# Substitutions in a minibinder against a bacterial cytoplasmic protein

The target is a bacterial cytoplasmic protein, or possibly one domain of it.

Target sequence: MFVNWALAQVTASEDPLIIEPTHYKVRFENDRVRVLEGFDAPGEKIAMHGHPDTLMVVLSPFKRKLTLGNGRIIETESKPGDVRWMPKQSHAGENIGDTETRALFIEFKQPAR

Starting binder sequence: QIDFTDAEKAFLRALVKNGGSMTKEAYEKKYKNNDESYEDFLQSLVRKMLDNPDFADYLRSLR

The predicted pose of the binder on its target:
Amino acid sequence: MFVNWALAQVTASEDPLIIEPTHYKVRFENDRVRVLEGFDAPGEKIAMHGHPDTLMVVLSPFKRKLTLGNGRIIETESKPGDVRWMPKQSHAGENIGDTETRALFIEFKQPAR
Amino acid sequence: QIDFTDAEKAFLRALVKNGGSMTKEAYEKKYKNNDESYEDFLQSLVRKMLDNPDFADYLRSLR
């Protein structure tokens, strides 16, 4: 079942580094944490992707439209130094402002058990 | 064990318990002291997170 195999790859297909490799850079990684720097220019879009529990640290002023996994749309405006706790979620994004998006995403990995 | 300052504990509680965000402005209004900039505070806090693999468990425990 070729189509069923593709659907079974959901977790790997949700990783922002795999889906949008030109918009994320790994800054640090160990067994418990991965730090991504995420960025896009005005008008750019980031396809639907998943995040684990994440602490986001804002590095640039930006405005974004986020489309959540359930289809709900929210608009946000952020300033450098803002910090946001992002429980596990999926979203797509678009830079709707006049400045580059730049933020750190401190991703907390699930404990091995 | 992680040795958080009182300001770090208050910052982390606000992030977790209120489903929330912390802005530079809010930090400077409530938590700032004269000897440490917000940027230095945040950099130090991030360093603790990266140096201590149990940090995530602590954050999750505050929910």

All structures and changes in binding described here are computed predictions, and none has been confirmed by measurement.

## K24R/Y38R

Binder Lys24 grazes target Pro80, Gly81 and Asp82, while binder Tyr38 rests on Gly81 and hydrogen-bonds to its backbone. Would K24R/Y38R bind any differently from the starting design?

Yes, far more weakly in the prediction, with no reliable bound structure. A flexible arginine may be a poor replacement for the tyrosine ring, though neither substitution is tested alone.

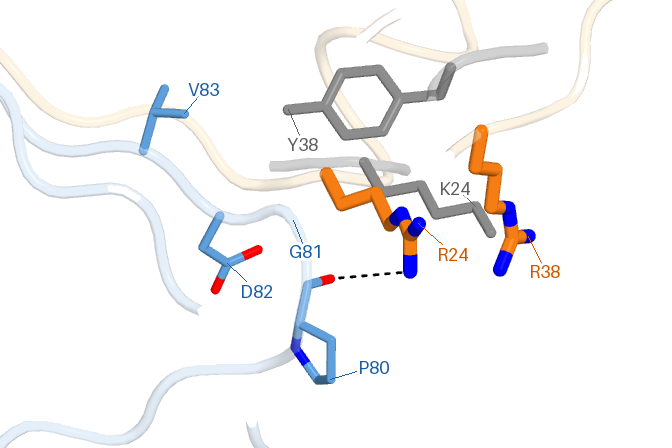
K24R/Y38R beside target Pro80, Gly81, Asp82 and Val83, with old side chains in gray, new ones in orange and target residues in blue. Only one of the repeated predictions is pictured each time, with dashes for its possible hydrogen bonds; the description keeps to bonds found in a majority of the models.

## V46I/L50Q

In the binder's third helix, Val46 touches target Ile106 and Leu50 touches target Phe28. Is V46I/L50Q neutral for binding?

No, it is predicted to be detrimental, and the candidate's placement is uncertain. Polar glutamine plausibly suits this hydrophobic patch less well than leucine.

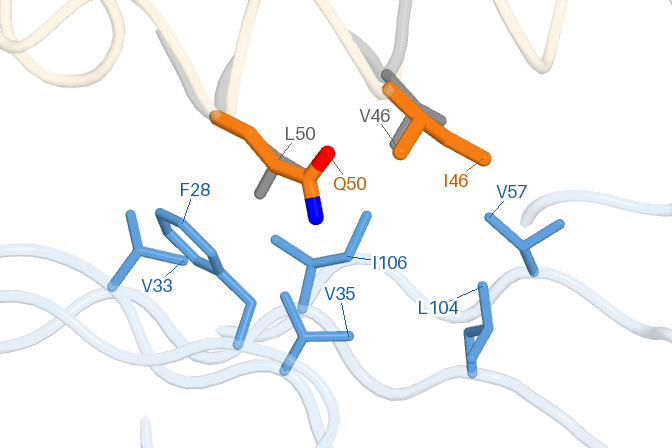
V46I/L50Q near target Phe28, Val33, Val57 and Ile106.

## Y38L/L42K

Binder Tyr38 bonds to target Gly81, and binder Leu42, a helical turn away, lies against target Val83. Would you expect Y38L/L42K to loosen the binder's hold?

Yes, the predicted hold loosens greatly, leaving no dependable pose. Losing the tyrosine hydroxyl and bringing a charge against valine could both contribute.

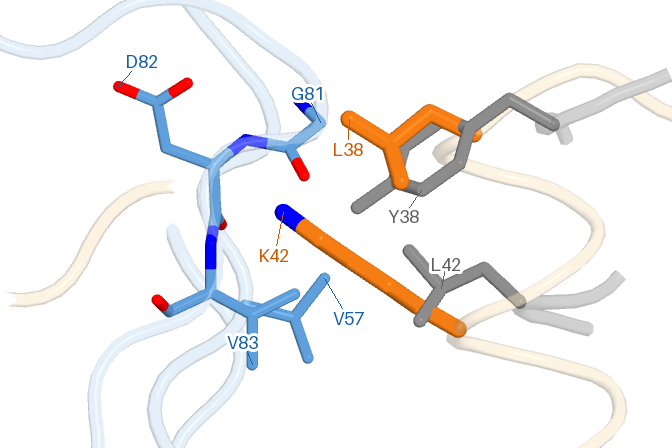
Y38L/L42K near target Val57, Gly81 and Val83.

## L15F/K24R/L42I/F55Y

Binder Leu15 and Leu42 share target Val83, binder Lys24 skims target Pro80 to Asp82, and binder Phe55 meets target Phe108. Would L15F/K24R/L42I/F55Y alter binding?

Yes, computed binding is much weaker, with no trustworthy structure. Each substitution is chemically mild, so side-chain shape may matter here.

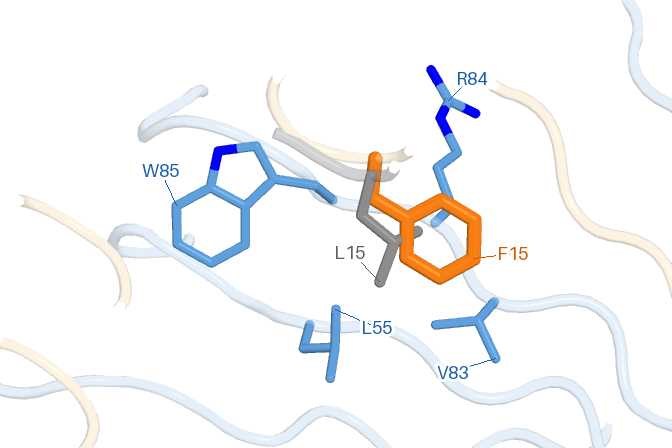
L15F beside target Leu55, Val83, Arg84 and Trp85.

## A56P

Ala56, early in the binder's fourth helix, touches target Phe108. Is A56P a neutral change?

No, it is predicted to be highly beneficial, and this candidate becomes the working design. Pro56 contacts target Asp53, Trp85 and Phe108. Proline is often tolerated near the start of a helix, and its ring probably fills space beside the aromatics that alanine leaves open.

Elsewhere, binder Ser21 gains a hydrogen bond to target Arg84, and binder Met49 and Phe55 reach target Phe108 and Trp85, respectively. Binder Phe11 leaves target Val83, and binder Pro53 loses its backbone hydrogen bond to target Arg32.

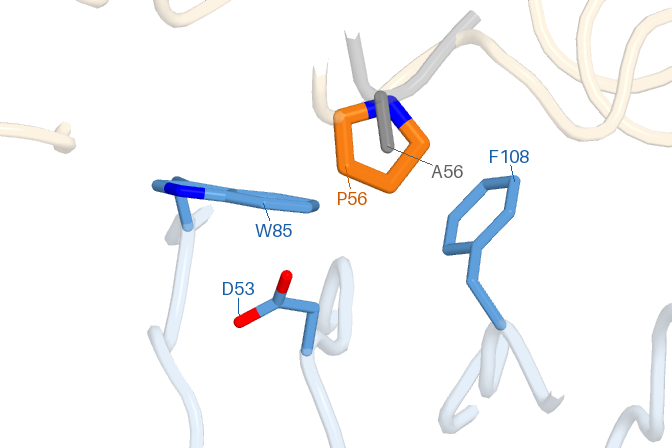
A56P with target Asp53, Trp85 and Phe108.

## K24P/L59W

Binder Lys24, in the second helix, lightly brushes target Pro80 to Asp82, and binder Leu59 sits against target Trp85. Should K24P/L59W loosen the hold?

Yes, the modelled hold loosens sharply. Pro24 meets target Gly81 and Trp59 stays on Trp85, but binder Phe55 loses Trp85, Pro56 loses target Asp53, and Ser21 loses target Arg84. The bulky tryptophan may displace its neighbours.

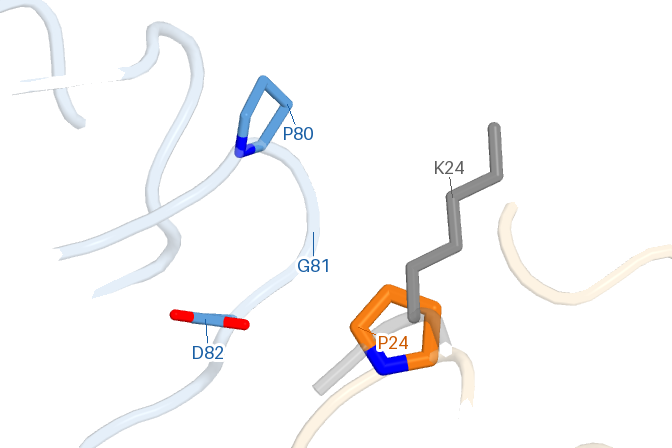
K24P beside target Pro80, Gly81 and Asp82.

## Y38E/N52H/P53R/L59R

Binder Tyr38, Pro53 and Leu59 contact target Gly81, Arg32 and Trp85, respectively, while binder Asn52 just reaches target Phe108. Would Y38E/N52H/P53R/L59R bind differently from the working design?

Yes, it is predicted to bind far more weakly, and its contacts are unresolved. Three packing residues become charged, and the new Arg53 could repel target Arg32.

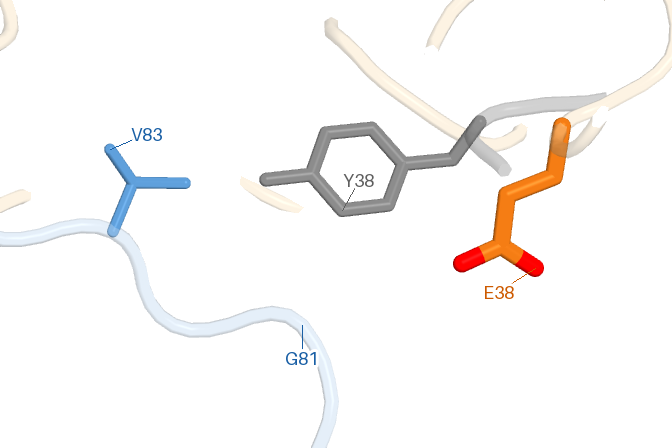
Y38E near target Gly81 and Val83.

## S21G/V46L

Binder Ser21 hydrogen-bonds to target Arg84 from a loop, and binder Val46 touches target Ile106. Is S21G/V46L neutral for binding?

No, the prediction is strongly detrimental, without a credible pose. Glycine may make the loop too flexible, although the pair cannot show which substitution is responsible.

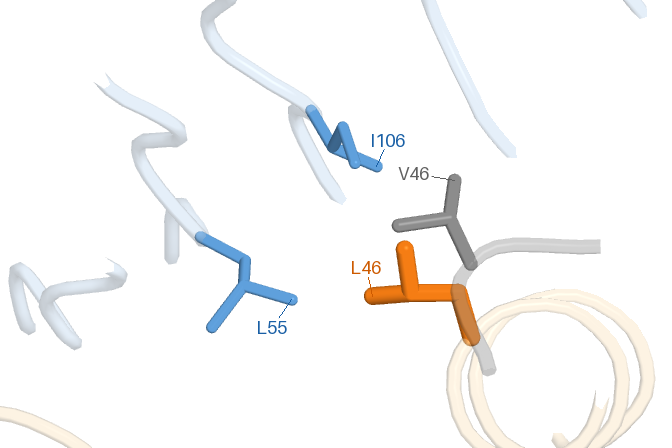
V46L with target Leu55 and Ile106.

## L15Y/R60N

Binder Leu15 grazes target Leu55, Val83 and Trp85, and binder Arg60 forms a salt bridge with target Asp53. Would you expect L15Y/R60N to loosen the hold?

Yes, the computed hold is far looser, and no clear arrangement emerges. Asparagine cannot keep the salt bridge, and tyrosine may be too large or polar for its site.

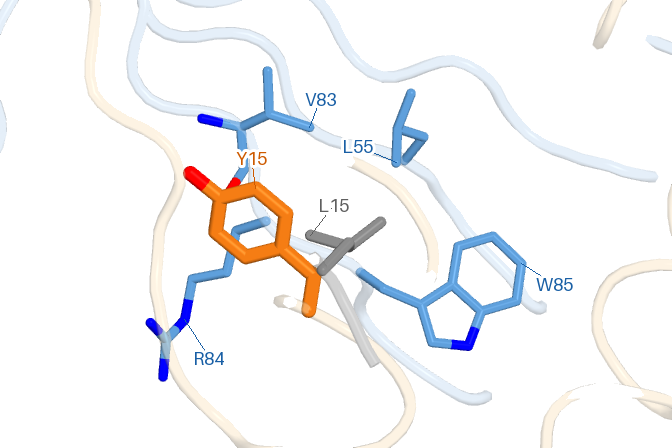
L15Y near target Leu55, Val83 and Trp85.

## M22V/P53D

Binder Met22 pairs backbone to backbone with target Val83, and binder Pro53 leans on target Arg32. Would M22V/P53D change binding?

Yes, predicted binding weakens. Val22 keeps the backbone bond, Asp53 of the binder forms a salt bridge with Arg32, and binder Phe11 and Leu15 gain packing, while binder Ser21 loses its bond to target Arg84. These contacts do not readily explain the decline.

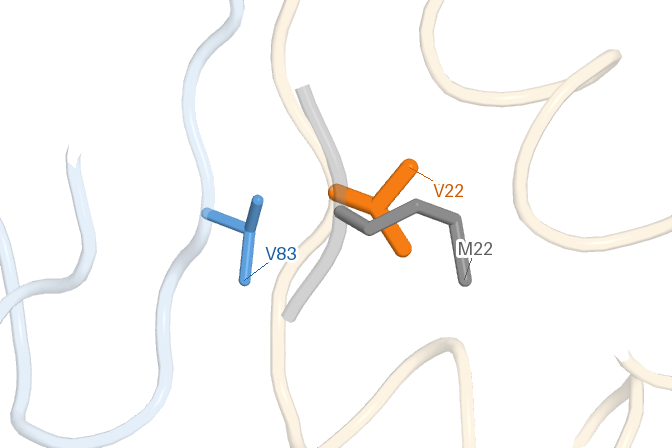
M22V beside target Val83.

## M22Q/P53L

The same binder loop residues, Met22 and Pro53, again start against target Val83 and Arg32. Is M22Q/P53L neutral?

No, it is predicted to be very detrimental. Both new residues keep the old contacts and binder Leu15 gains target Trp85, but binder Pro56 loses Trp85 and Ser21 loses target Arg84. The fourth helix may be less well seated.

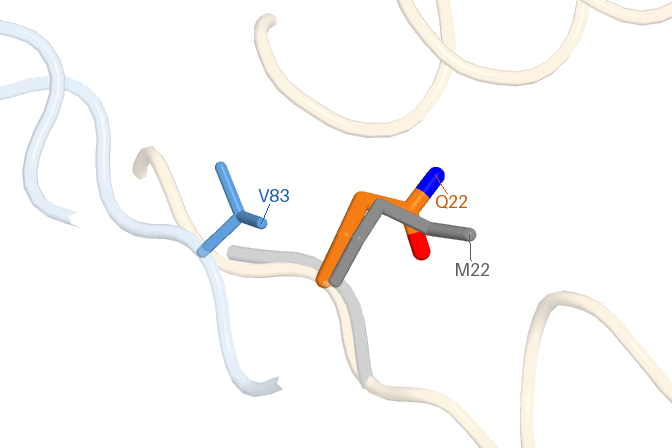
M22Q beside target Val83.

## A26L/L50M

Binder Ala26, in the second helix, has no lasting target contact, while binder Leu50 touches target Phe28 and Val33. Would you expect A26L/L50M to loosen the hold?

No, the predicted hold tightens, and both substitutions join the working design. Met50 keeps those partners, adds target Val35 and Ile106, and makes a backbone hydrogen bond to target Arg32. Its longer, flexible side chain may fit the hydrophobic strands better. Leu26 makes no steady contact, though an indirect contribution remains possible.

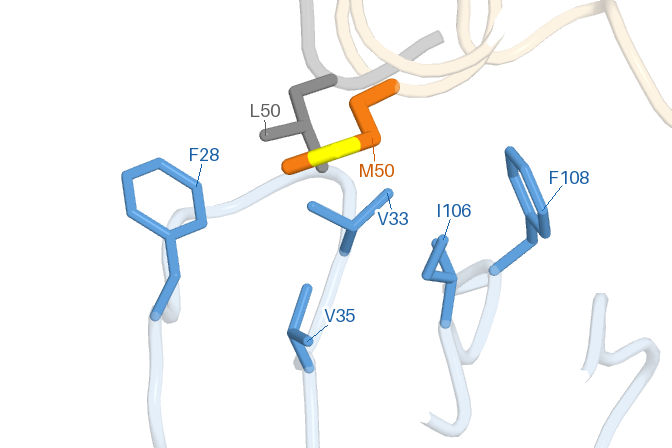
L50M among target Phe28, Val33, Val35, Ile106 and Phe108.

## D54N

Binder Asp54 lies in a loop without a persistent target contact. Would D54N bind any differently?

No, predicted binding is essentially the same, and the substitution is not kept. Asn54 also stays clear of the target, which probably explains why losing the charge matters little.

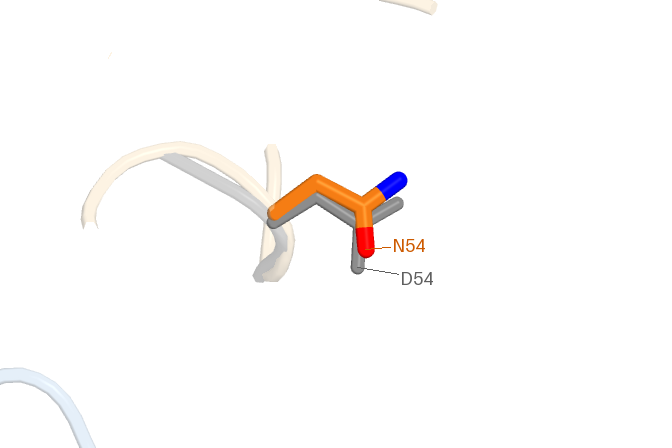
D54N, with no target residue near enough to draw.

## S21L

Binder Ser21 hydrogen-bonds to target Arg84. Is S21L neutral for binding?

Yes, it is predicted to be neutral, and the working design keeps serine. Leu21 lies against target Asp82 and Arg84, and binder Asp54 gains a salt bridge with target Arg113. The serine's hydrogen bond seems dispensable, or at least replaceable by these contacts.

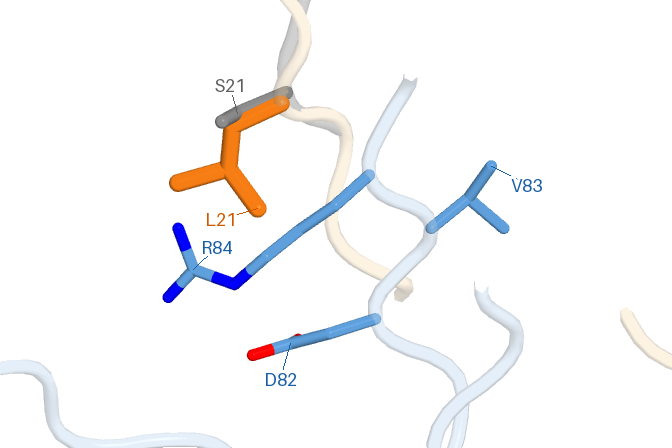
S21L with target Asp82, Val83 and Arg84.

## G20F/S21F/P56H/L59S

Binder Gly20 pairs with the backbone of target Trp85, and binder Ser21 bonds to target Arg84. Binder Pro56 and Leu59 also touch Trp85, with Pro56 reaching target Asp53 and Phe108. Should G20F/S21F/P56H/L59S loosen the hold?

Yes, drastically in the prediction, which offers no reliable pose. Changing three partners of Trp85 together probably disrupts both backbone pairing and nonpolar packing.

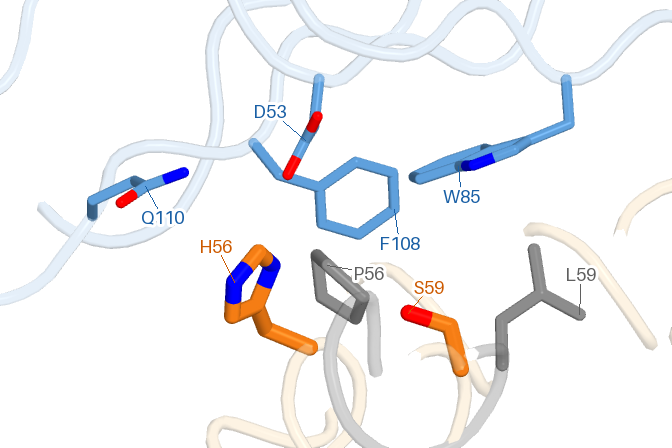
P56H/L59S near target Asp53, Trp85 and Phe108.

## G19W/M49V/M50V/F55L

Binder Gly19 has no steady contact. Binder Met49 touches target Leu55 and Phe108, Met50 covers the patch around target Val33, and Phe55 meets target Trp85 and Phe108. Would G19W/M49V/M50V/F55L affect binding?

Yes, modelled binding is much weaker, and the placement is uncertain. Three smaller side chains may leave gaps, while tryptophan could strain the loop.

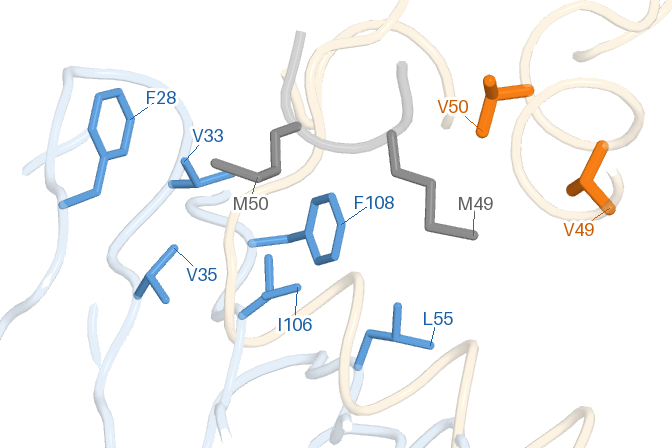
M49V/M50V near target Phe28, Val33, Leu55, Ile106 and Phe108.

## M22H/V46T

Binder Met22 bonds to the backbone of target Val83, and binder Val46 now only skims target Leu55 and Ile106. Is M22H/V46T neutral?

No, it is computed to be severely detrimental, with no dependable structure. Both positions become more polar, which may disfavor packing against the target or within the binder.

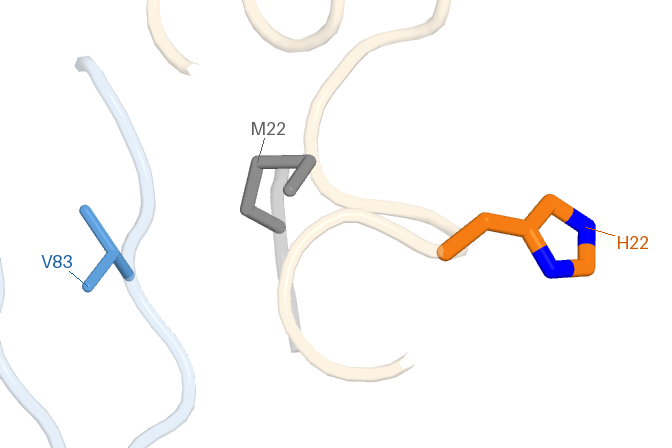
M22H beside target Val83.

## G20Y/M22G/L42Y/D51S

Binder Gly20 and Met22 pair with the backbone of target Trp85 and Val83. Binder Leu42 touches Val83, and binder Asp51 forms a salt bridge with target Arg32. Would you expect G20Y/M22G/L42Y/D51S to loosen the hold?

Yes, the predicted hold is far looser, and the new contacts cannot be assigned. A distorted loop, crowding by tyrosine and the lost charge are all plausible causes.

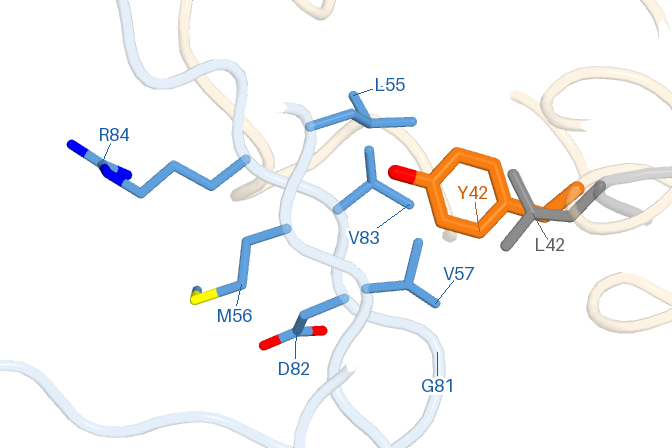
L42Y near target Leu55, Val57 and Val83.

## V46L/M49I/N52F/D54N

Binder Val46 grazes target Leu55 and Ile106, and binder Met49 touches target Leu55 and Phe108. Binder Asn52 and Asp54 lack steady contacts. Would V46L/M49I/N52F/D54N bind differently?

Yes, it is predicted to bind more strongly, and all four substitutions are kept. Leu46 reaches target Val57, Ile49 retains Phe108, and Phe52 brushes target Arg32. Binder Leu15 regains target Val83, while Met50 loses target Phe28.

Better hydrophobic fit is a likely reason, but only D54N has been tested alone, with no predicted effect. Leu46 is accommodated here, so the S21G/V46L result may reflect the glycine or the different surrounding residues.

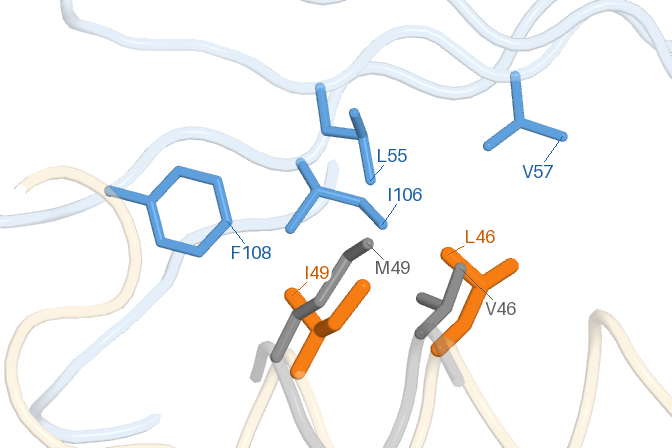
V46L/M49I with target Leu55, Val57, Ile106 and Phe108.

## What the target wants from a binder

The best design carries A26L/V46L/M49I/L50M/N52F/D54N/A56P and is predicted to bind far better than the start.

Final sequence: QIDFTDAEKAFLRALVKNGGSMTKELYEKKYKNNDESYEDFLQSLLRKIMDFPNFPDYLRSLR

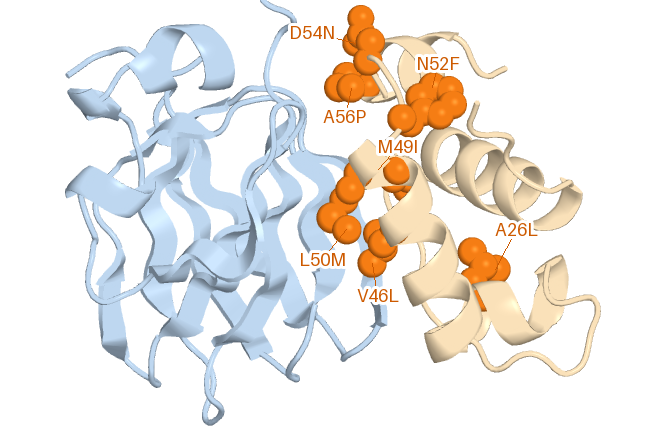
The final complex, with the target pale blue, the binder pale orange and substituted side chains as orange spheres.

The predictions favor nonpolar side chains fitted to the target's hydrophobic strands. The clearest case is binder Pro56 against target Trp85 and Phe108, flanked by binder Ile49, Phe55 and Leu59. Binder Leu15 and Leu42 cover target Val83, Leu46 meets target Val57, and Met50 spans target Val33 and Ile106, though support for these comes from grouped substitutions.

The favored designs also retain polar anchors. Binder Gly20 and Met22 pair with the target backbone at Trp85 and Val83, Tyr38 bonds to target Gly81, and binder Asp51 and Arg60 form salt bridges with target Arg32 and Asp53.

Binder position 21 tolerates leucine, and position 54 tolerates asparagine. The predictions disfavor combinations that put charged or polar groups at packing positions, place bulky aromatics at 15, 20, 42 or 59, or replace Met22, Tyr38 or Pro53.